User: The target is the bacterial ethanolamine utilization protein EutN: MVIGRLIGSIWATNKYEELDGMKLMRVEVLTGIDAGKQIVCIDTISAGMGERVLVTTGSSAYQFVRERFQKNAPVDAVIVGIIDEDVSL

The starting design is a 63-residue minibinder: SSEEEEYLRKREEMIEMLAEATRGKISKEILKMLFAEESPKEIKRNHKSIKKIYEEYLRKKAQ

Predicted structure:
Amino acid sequence: MVIGRLIGSIWATNKYEELDGMKLMRVEVLTGIDAGKQIVCIDTISAGMGERVLVTTGSSAYQFVRERFQKNAPVDAVIVGIIDEDVSL
Amino acid sequence: SSEEEEYLRKREEMIEMLAEATRGKISKEILKMLFAEESPKEIKRNHKSIKKIYEEYLRKKAQ
């Protein structure tokens, strides 16, 4: 599990039917061994640009999608929460 | 063991910090599930990083 910053959306070229209605987002990793890297995450919560987000990775990402959406999707990273409003008033 | 106690304490502290930082929009039940597969090394590393970010967030919200 990592905290990241949402830095953009991705026009997906490899959509799966199991992911219909979910967006692909580019996230800059802020914590852990991969800090400073960018990863592609499934956005299930409509997080806003520039927000810090909680990202579950690996088997936990798969399990989260399966339990919350009843879907067996091939996912490696999922945004599961928003940490803060890091912008001005 | 003292290592197991430290692991459980750090995990619990991270769950508390993230539940507060997400304003309760992600339940502690979900957070416990997400951390259940993390190793002691991952928990220790993540605890340090998350605590730093959480404290910075609190300072920003305080003014």

What is the site like?

Reply: EutN's strands offer hydrophobic Met1, Ile3, Leu54 and Val80, along with Arg52. Its loops contribute Thr31, Gly32, Ile33, Ile83 and Asp84, and its helical parts Ser59, Ser60 and Phe64. All structures and outcomes here are computed predictions, not measurements.

User: Does the binder's Thr22Tyr mutant gain or lose affinity compared with the start?

Reply: It loses predicted affinity, so the start remains the running best. A large aromatic replaces a small side chain in helix 1, but neither design is placed reliably on EutN, so contacts cannot explain the loss.

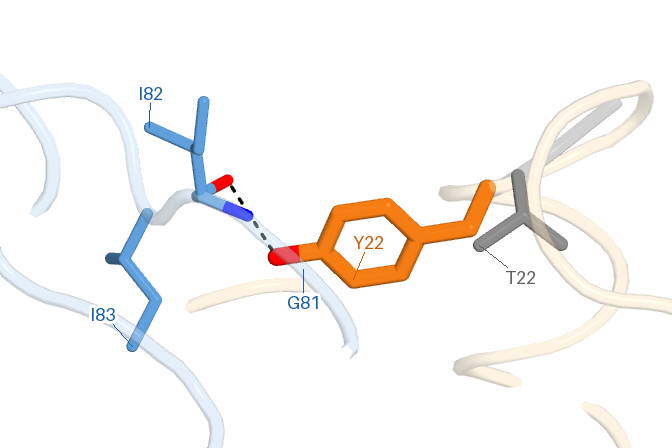
Thr22Tyr near target Gly81, Ile82 and Ile83, with the old binder overlaid on the new pose (old side chain gray, new orange, target residues blue). Throughout, dashed lines are the polar contacts of just the one model drawn; the text follows the consensus of the predictions, so the two can differ.

User: What does Met33Arg do to affinity?

Reply: Nothing meaningful; predicted affinity holds steady. Helix 2 trades a hydrophobic side chain for a positive one, and the binding mode stays uncertain.

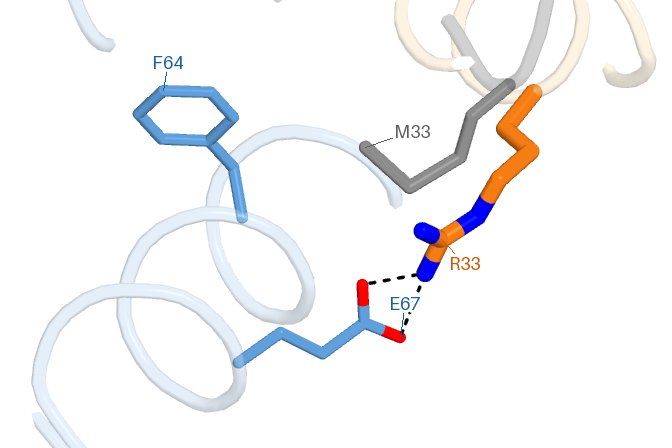
Met33Arg with target Phe64 and Glu67.

User: Would swapping the running best for Leu34Arg/Lys60Arg improve our hit?

Reply: No, it is a predicted setback. Putting a charge in place of helix 2's leucine is a bigger chemical change than exchanging positive residues in helix 3, but neither substitution is tested alone.

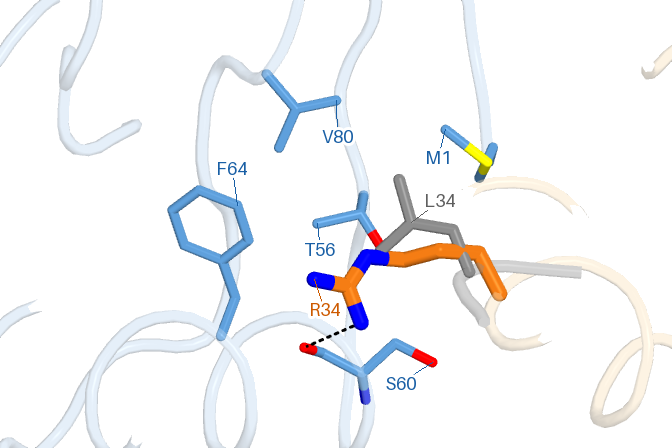
Leu34Arg with target Met1, Thr56, Ser60, Phe64 and Val80.

User: Would dropping Ile30Gln from the panel mean missing a better binder?

Reply: No, it is expected to bind about the same. This helix 2 position turns polar, with no trustworthy contacts before or after.

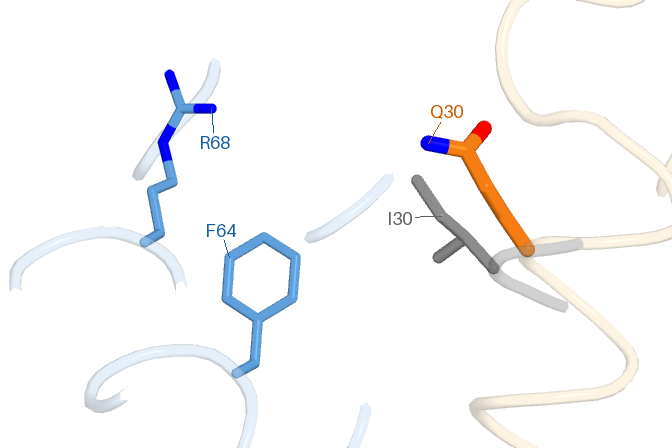
Ile30Gln with target Phe64 and Arg68.

User: Explain whether Glu37Thr/Ile53Asp gains or loses affinity.

Reply: It loses modelled affinity. A binder loop sheds a negative charge while helix 3 acquires one. Losing the hydrophobic isoleucine may matter, but paired substitutions and uncertain placement leave the cause open.

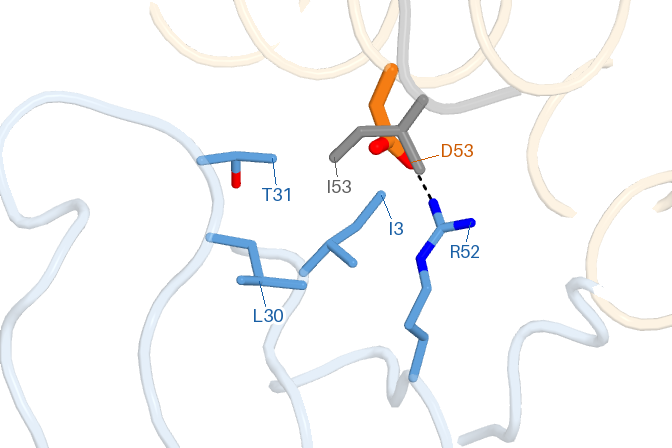
Ile53Asp with target Ile3, Leu30, Thr31 and Arg52.

User: What does Ile26Phe/Glu38Gln do to affinity?

Reply: It lowers predicted affinity. One loop residue grows bulkier and another loses its charge; there are no dependable contacts to implicate either.

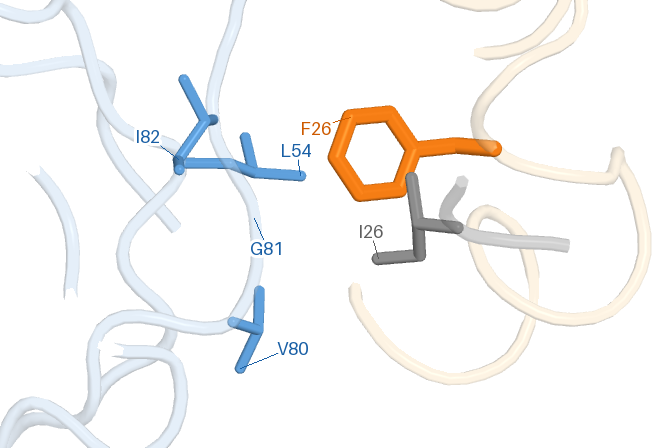
Ile26Phe with target Leu54, Val80, Gly81 and Ile82.

User: Would switching to Thr22Ser/Ile53Val improve our hit?

Reply: No, it is predicted to be a lateral change. Each side chain loses one carbon, in helices 1 and 3 respectively, and the binder's placement remains unresolved.

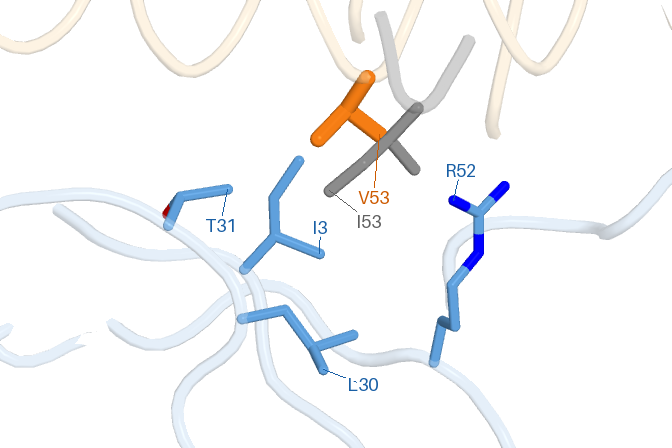
Ile53Val with target Ile3, Leu30, Thr31 and Arg52.

User: If I drop Ile26Thr/Glu37Ser, do I miss a better binder?

Reply: No, computed binding declines. Both loop residues become small hydroxyl-bearing ones, giving up hydrophobic surface and a charge, but the complex is too uncertain to show which matters.

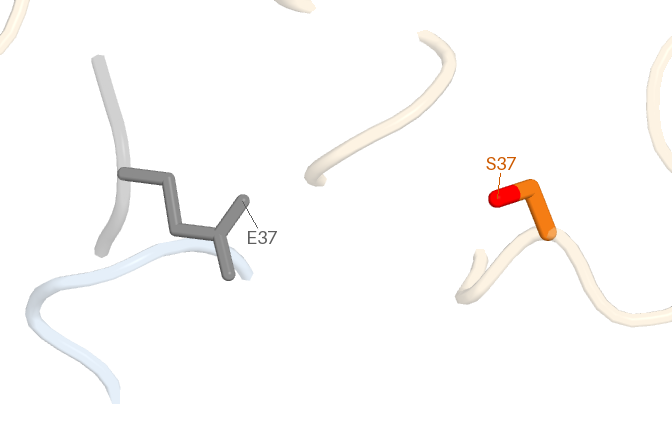
Glu37Ser, with the old binder overlaid on the new pose and no target residue near enough to draw.

User: Does Glu37Gln gain or lose affinity?

Reply: Neither; predicted affinity is conserved. Glutamine keeps this loop residue's size and removes its charge. Without a settled binding mode, that says little about the charge's role in an interface.

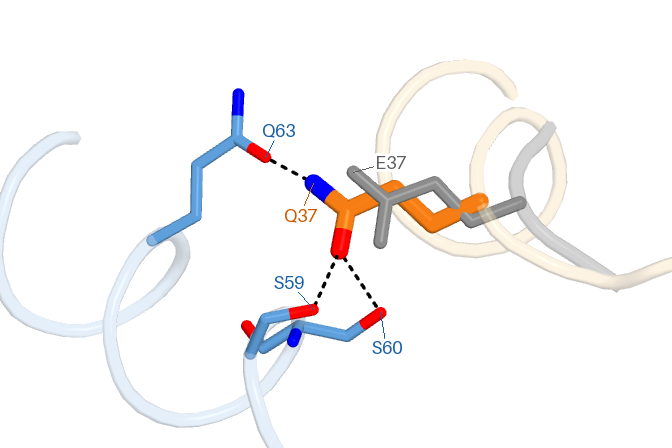
Glu37Gln with target Ser59, Ser60 and Gln63.

User: What does Tyr57Glu do to affinity?

Reply: Modelled affinity holds steady. An acid replaces an aromatic in helix 3, again without reliable contacts. The start is still the running best.

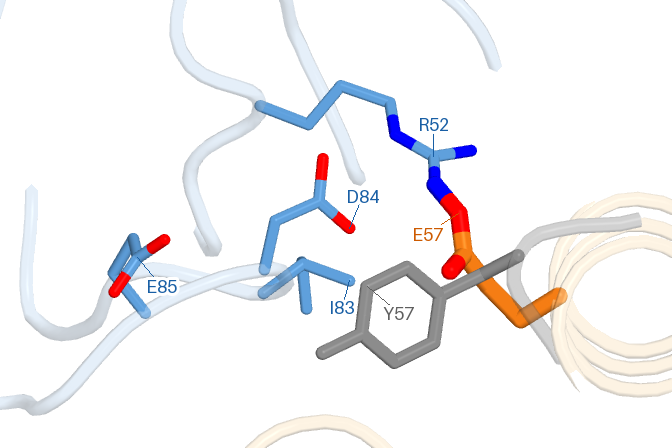
Tyr57Glu with target Arg52, Ile83, Asp84 and Glu85.

User: Would swapping it for Ala21Met improve our hit?

Reply: Yes, it is a predicted improvement and becomes the running best. The binder now has a credible placement: Met21, in helix 1, rests against target Ile83, and its backbone hydrogen-bonds to that of target Asp84. Alanine could make the same backbone bond, so the gain probably comes from methionine's longer hydrophobic reach.

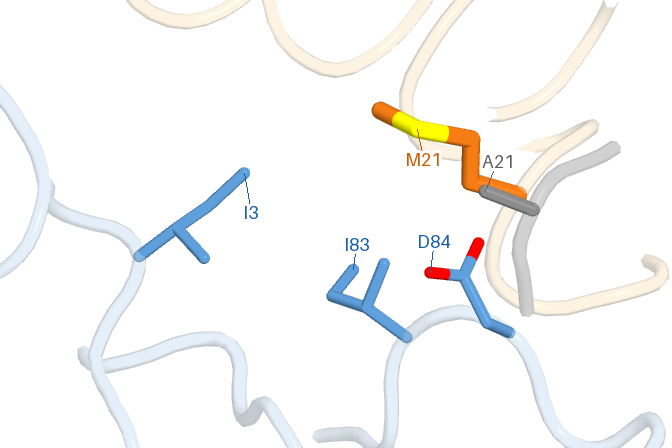
Ala21Met with target Ile3, Ile83 and Asp84.

User: Would leaving out Met21Asp/Tyr57Phe mean missing a better binder?

Reply: No, predicted binding declines sharply. In the running best, Met21 lies against target Ile83 and Tyr57 against target Asp84; the mutant has no reliable placement. Aspartate plausibly suits neither hydrophobic Ile83 nor negative Asp84, though losing the tyrosine hydroxyl could contribute.

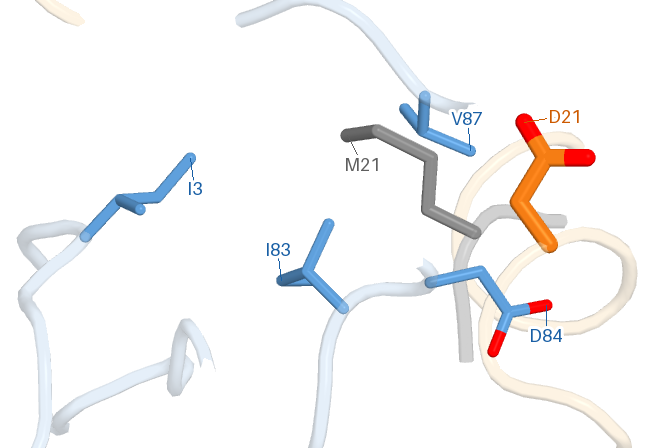
Met21Asp with target Ile3, Ile83, Asp84 and Val87.

User: Explain whether Phe35Ser gains or loses affinity.

Reply: It gains predicted affinity and is carried forward. Phe35, in helix 2, leans on target Met1. Serine only grazes that residue, but binder Leu31 now meets it. Removing the ring may let the helix settle better around the methionine.

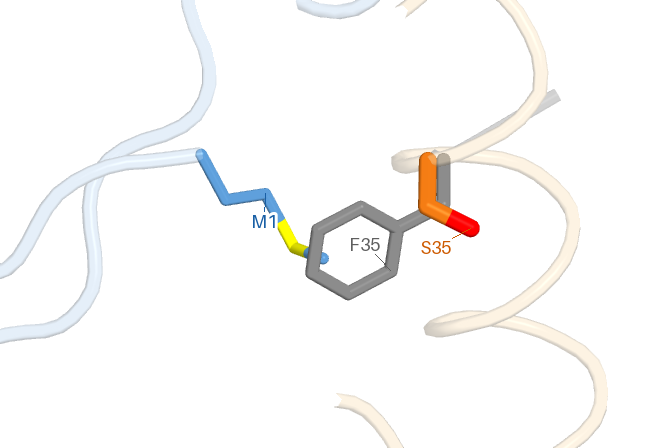
Phe35Ser with target Met1.

User: What does Ile26Val do to affinity?

Reply: It raises computed affinity, so Val26 joins the running best. The loop's isoleucine sits against target Val80 and Gly81, whereas valine just brushes them. Less contact does not itself explain a gain; perhaps the shorter side chain eases crowding against this strand.

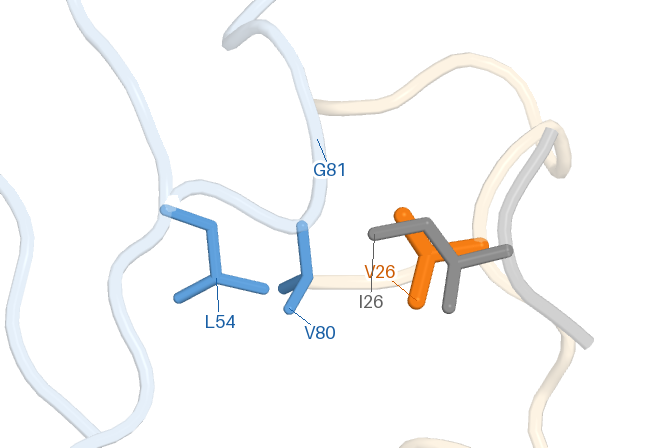
Ile26Val with target Leu54, Val80 and Gly81.

User: Would moving to Ile30Leu/Arg45Glu improve our hit?

Reply: Yes, predicted binding improves, and both substitutions are kept. Their partners are unchanged: position 30 in helix 2 contacts target Phe64, and position 45 in helix 3 contacts target Gly32 and Ile33. Leucine may fit the ring better, or the charge reversal may help, but neither can be credited separately.

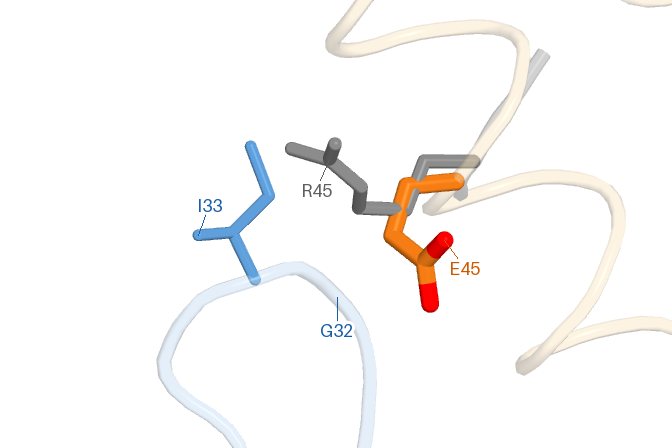
Arg45Glu with target Gly32 and Ile33.

User: Would dropping Lys61Arg mean missing a better binder?

Reply: No, it is predicted to bind about the same, so Lys61 stays. This helix 3 lysine makes marginal contact with target Val87, while arginine finds no consistent partner. The hydrogen bond from binder Glu37 to target Ser59 also disappears, without evident cost.

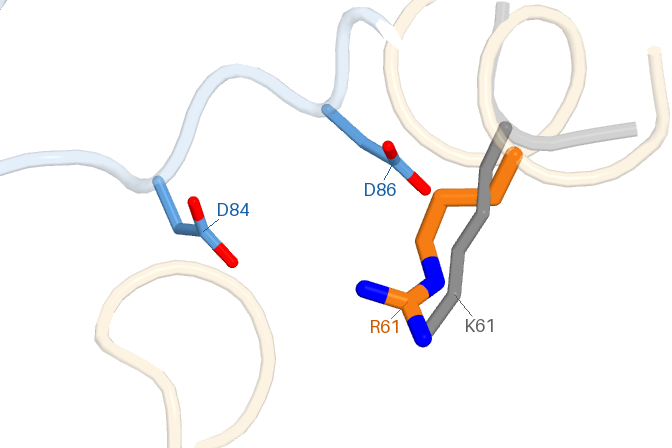
Lys61Arg with target Asp84 and Asp86.

User: Which design is best overall?

Reply: The Ala21Met/Ile26Val/Ile30Leu/Phe35Ser/Arg45Glu mutant, which has a confidently modelled interface and is predicted to bind far better than the start: SSEEEEYLRKREEMIEMLAEMTRGKVSKELLKMLSAEESPKEIKENHKSIKKIYEEYLRKKAQ

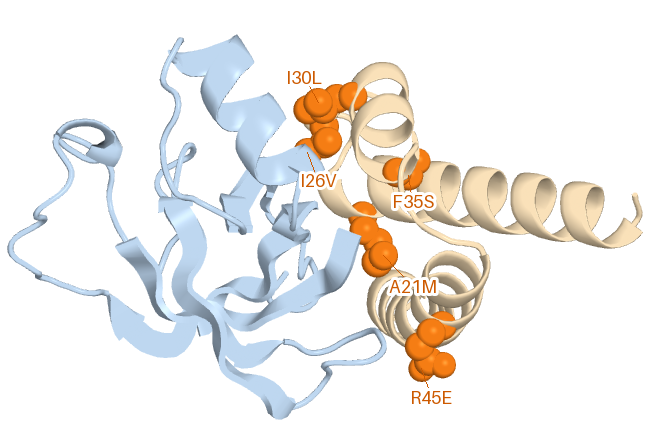
The final complex, with the target pale blue, the binder pale orange and side chains that differ from the start as orange spheres.

User: What does EutN want from a binder?

Reply: The predictions favor hydrophobic side chains over its nonpolar surface. The clearest case is binder Met21 against target Ile83. In the final model, binder Leu18, Ile50 and Ile53 also gather around target Ile3, binder Leu31 and Leu34 cover target Met1, and binder Leu30 meets target Phe64.

Polar contacts complete the modelled interface, though their individual value is unproven. Binder Arg23 and Glu56 form salt bridges with target Asp84 and Arg52, respectively. Binder Glu38 and Asn46 hydrogen-bond to the target backbone at Met1, and binder Ser49 does so at Gly32.

More bulk is not always favored: serine outranks phenylalanine at binder position 35, and valine outranks isoleucine at 26. Leu30 and Glu45 are supported only as a pair. The predictions argue against charged residues at the binder's hydrophobic positions 21, 34 and 53, most strongly aspartate at 21, although each of those mutants carries a second substitution that may share the blame.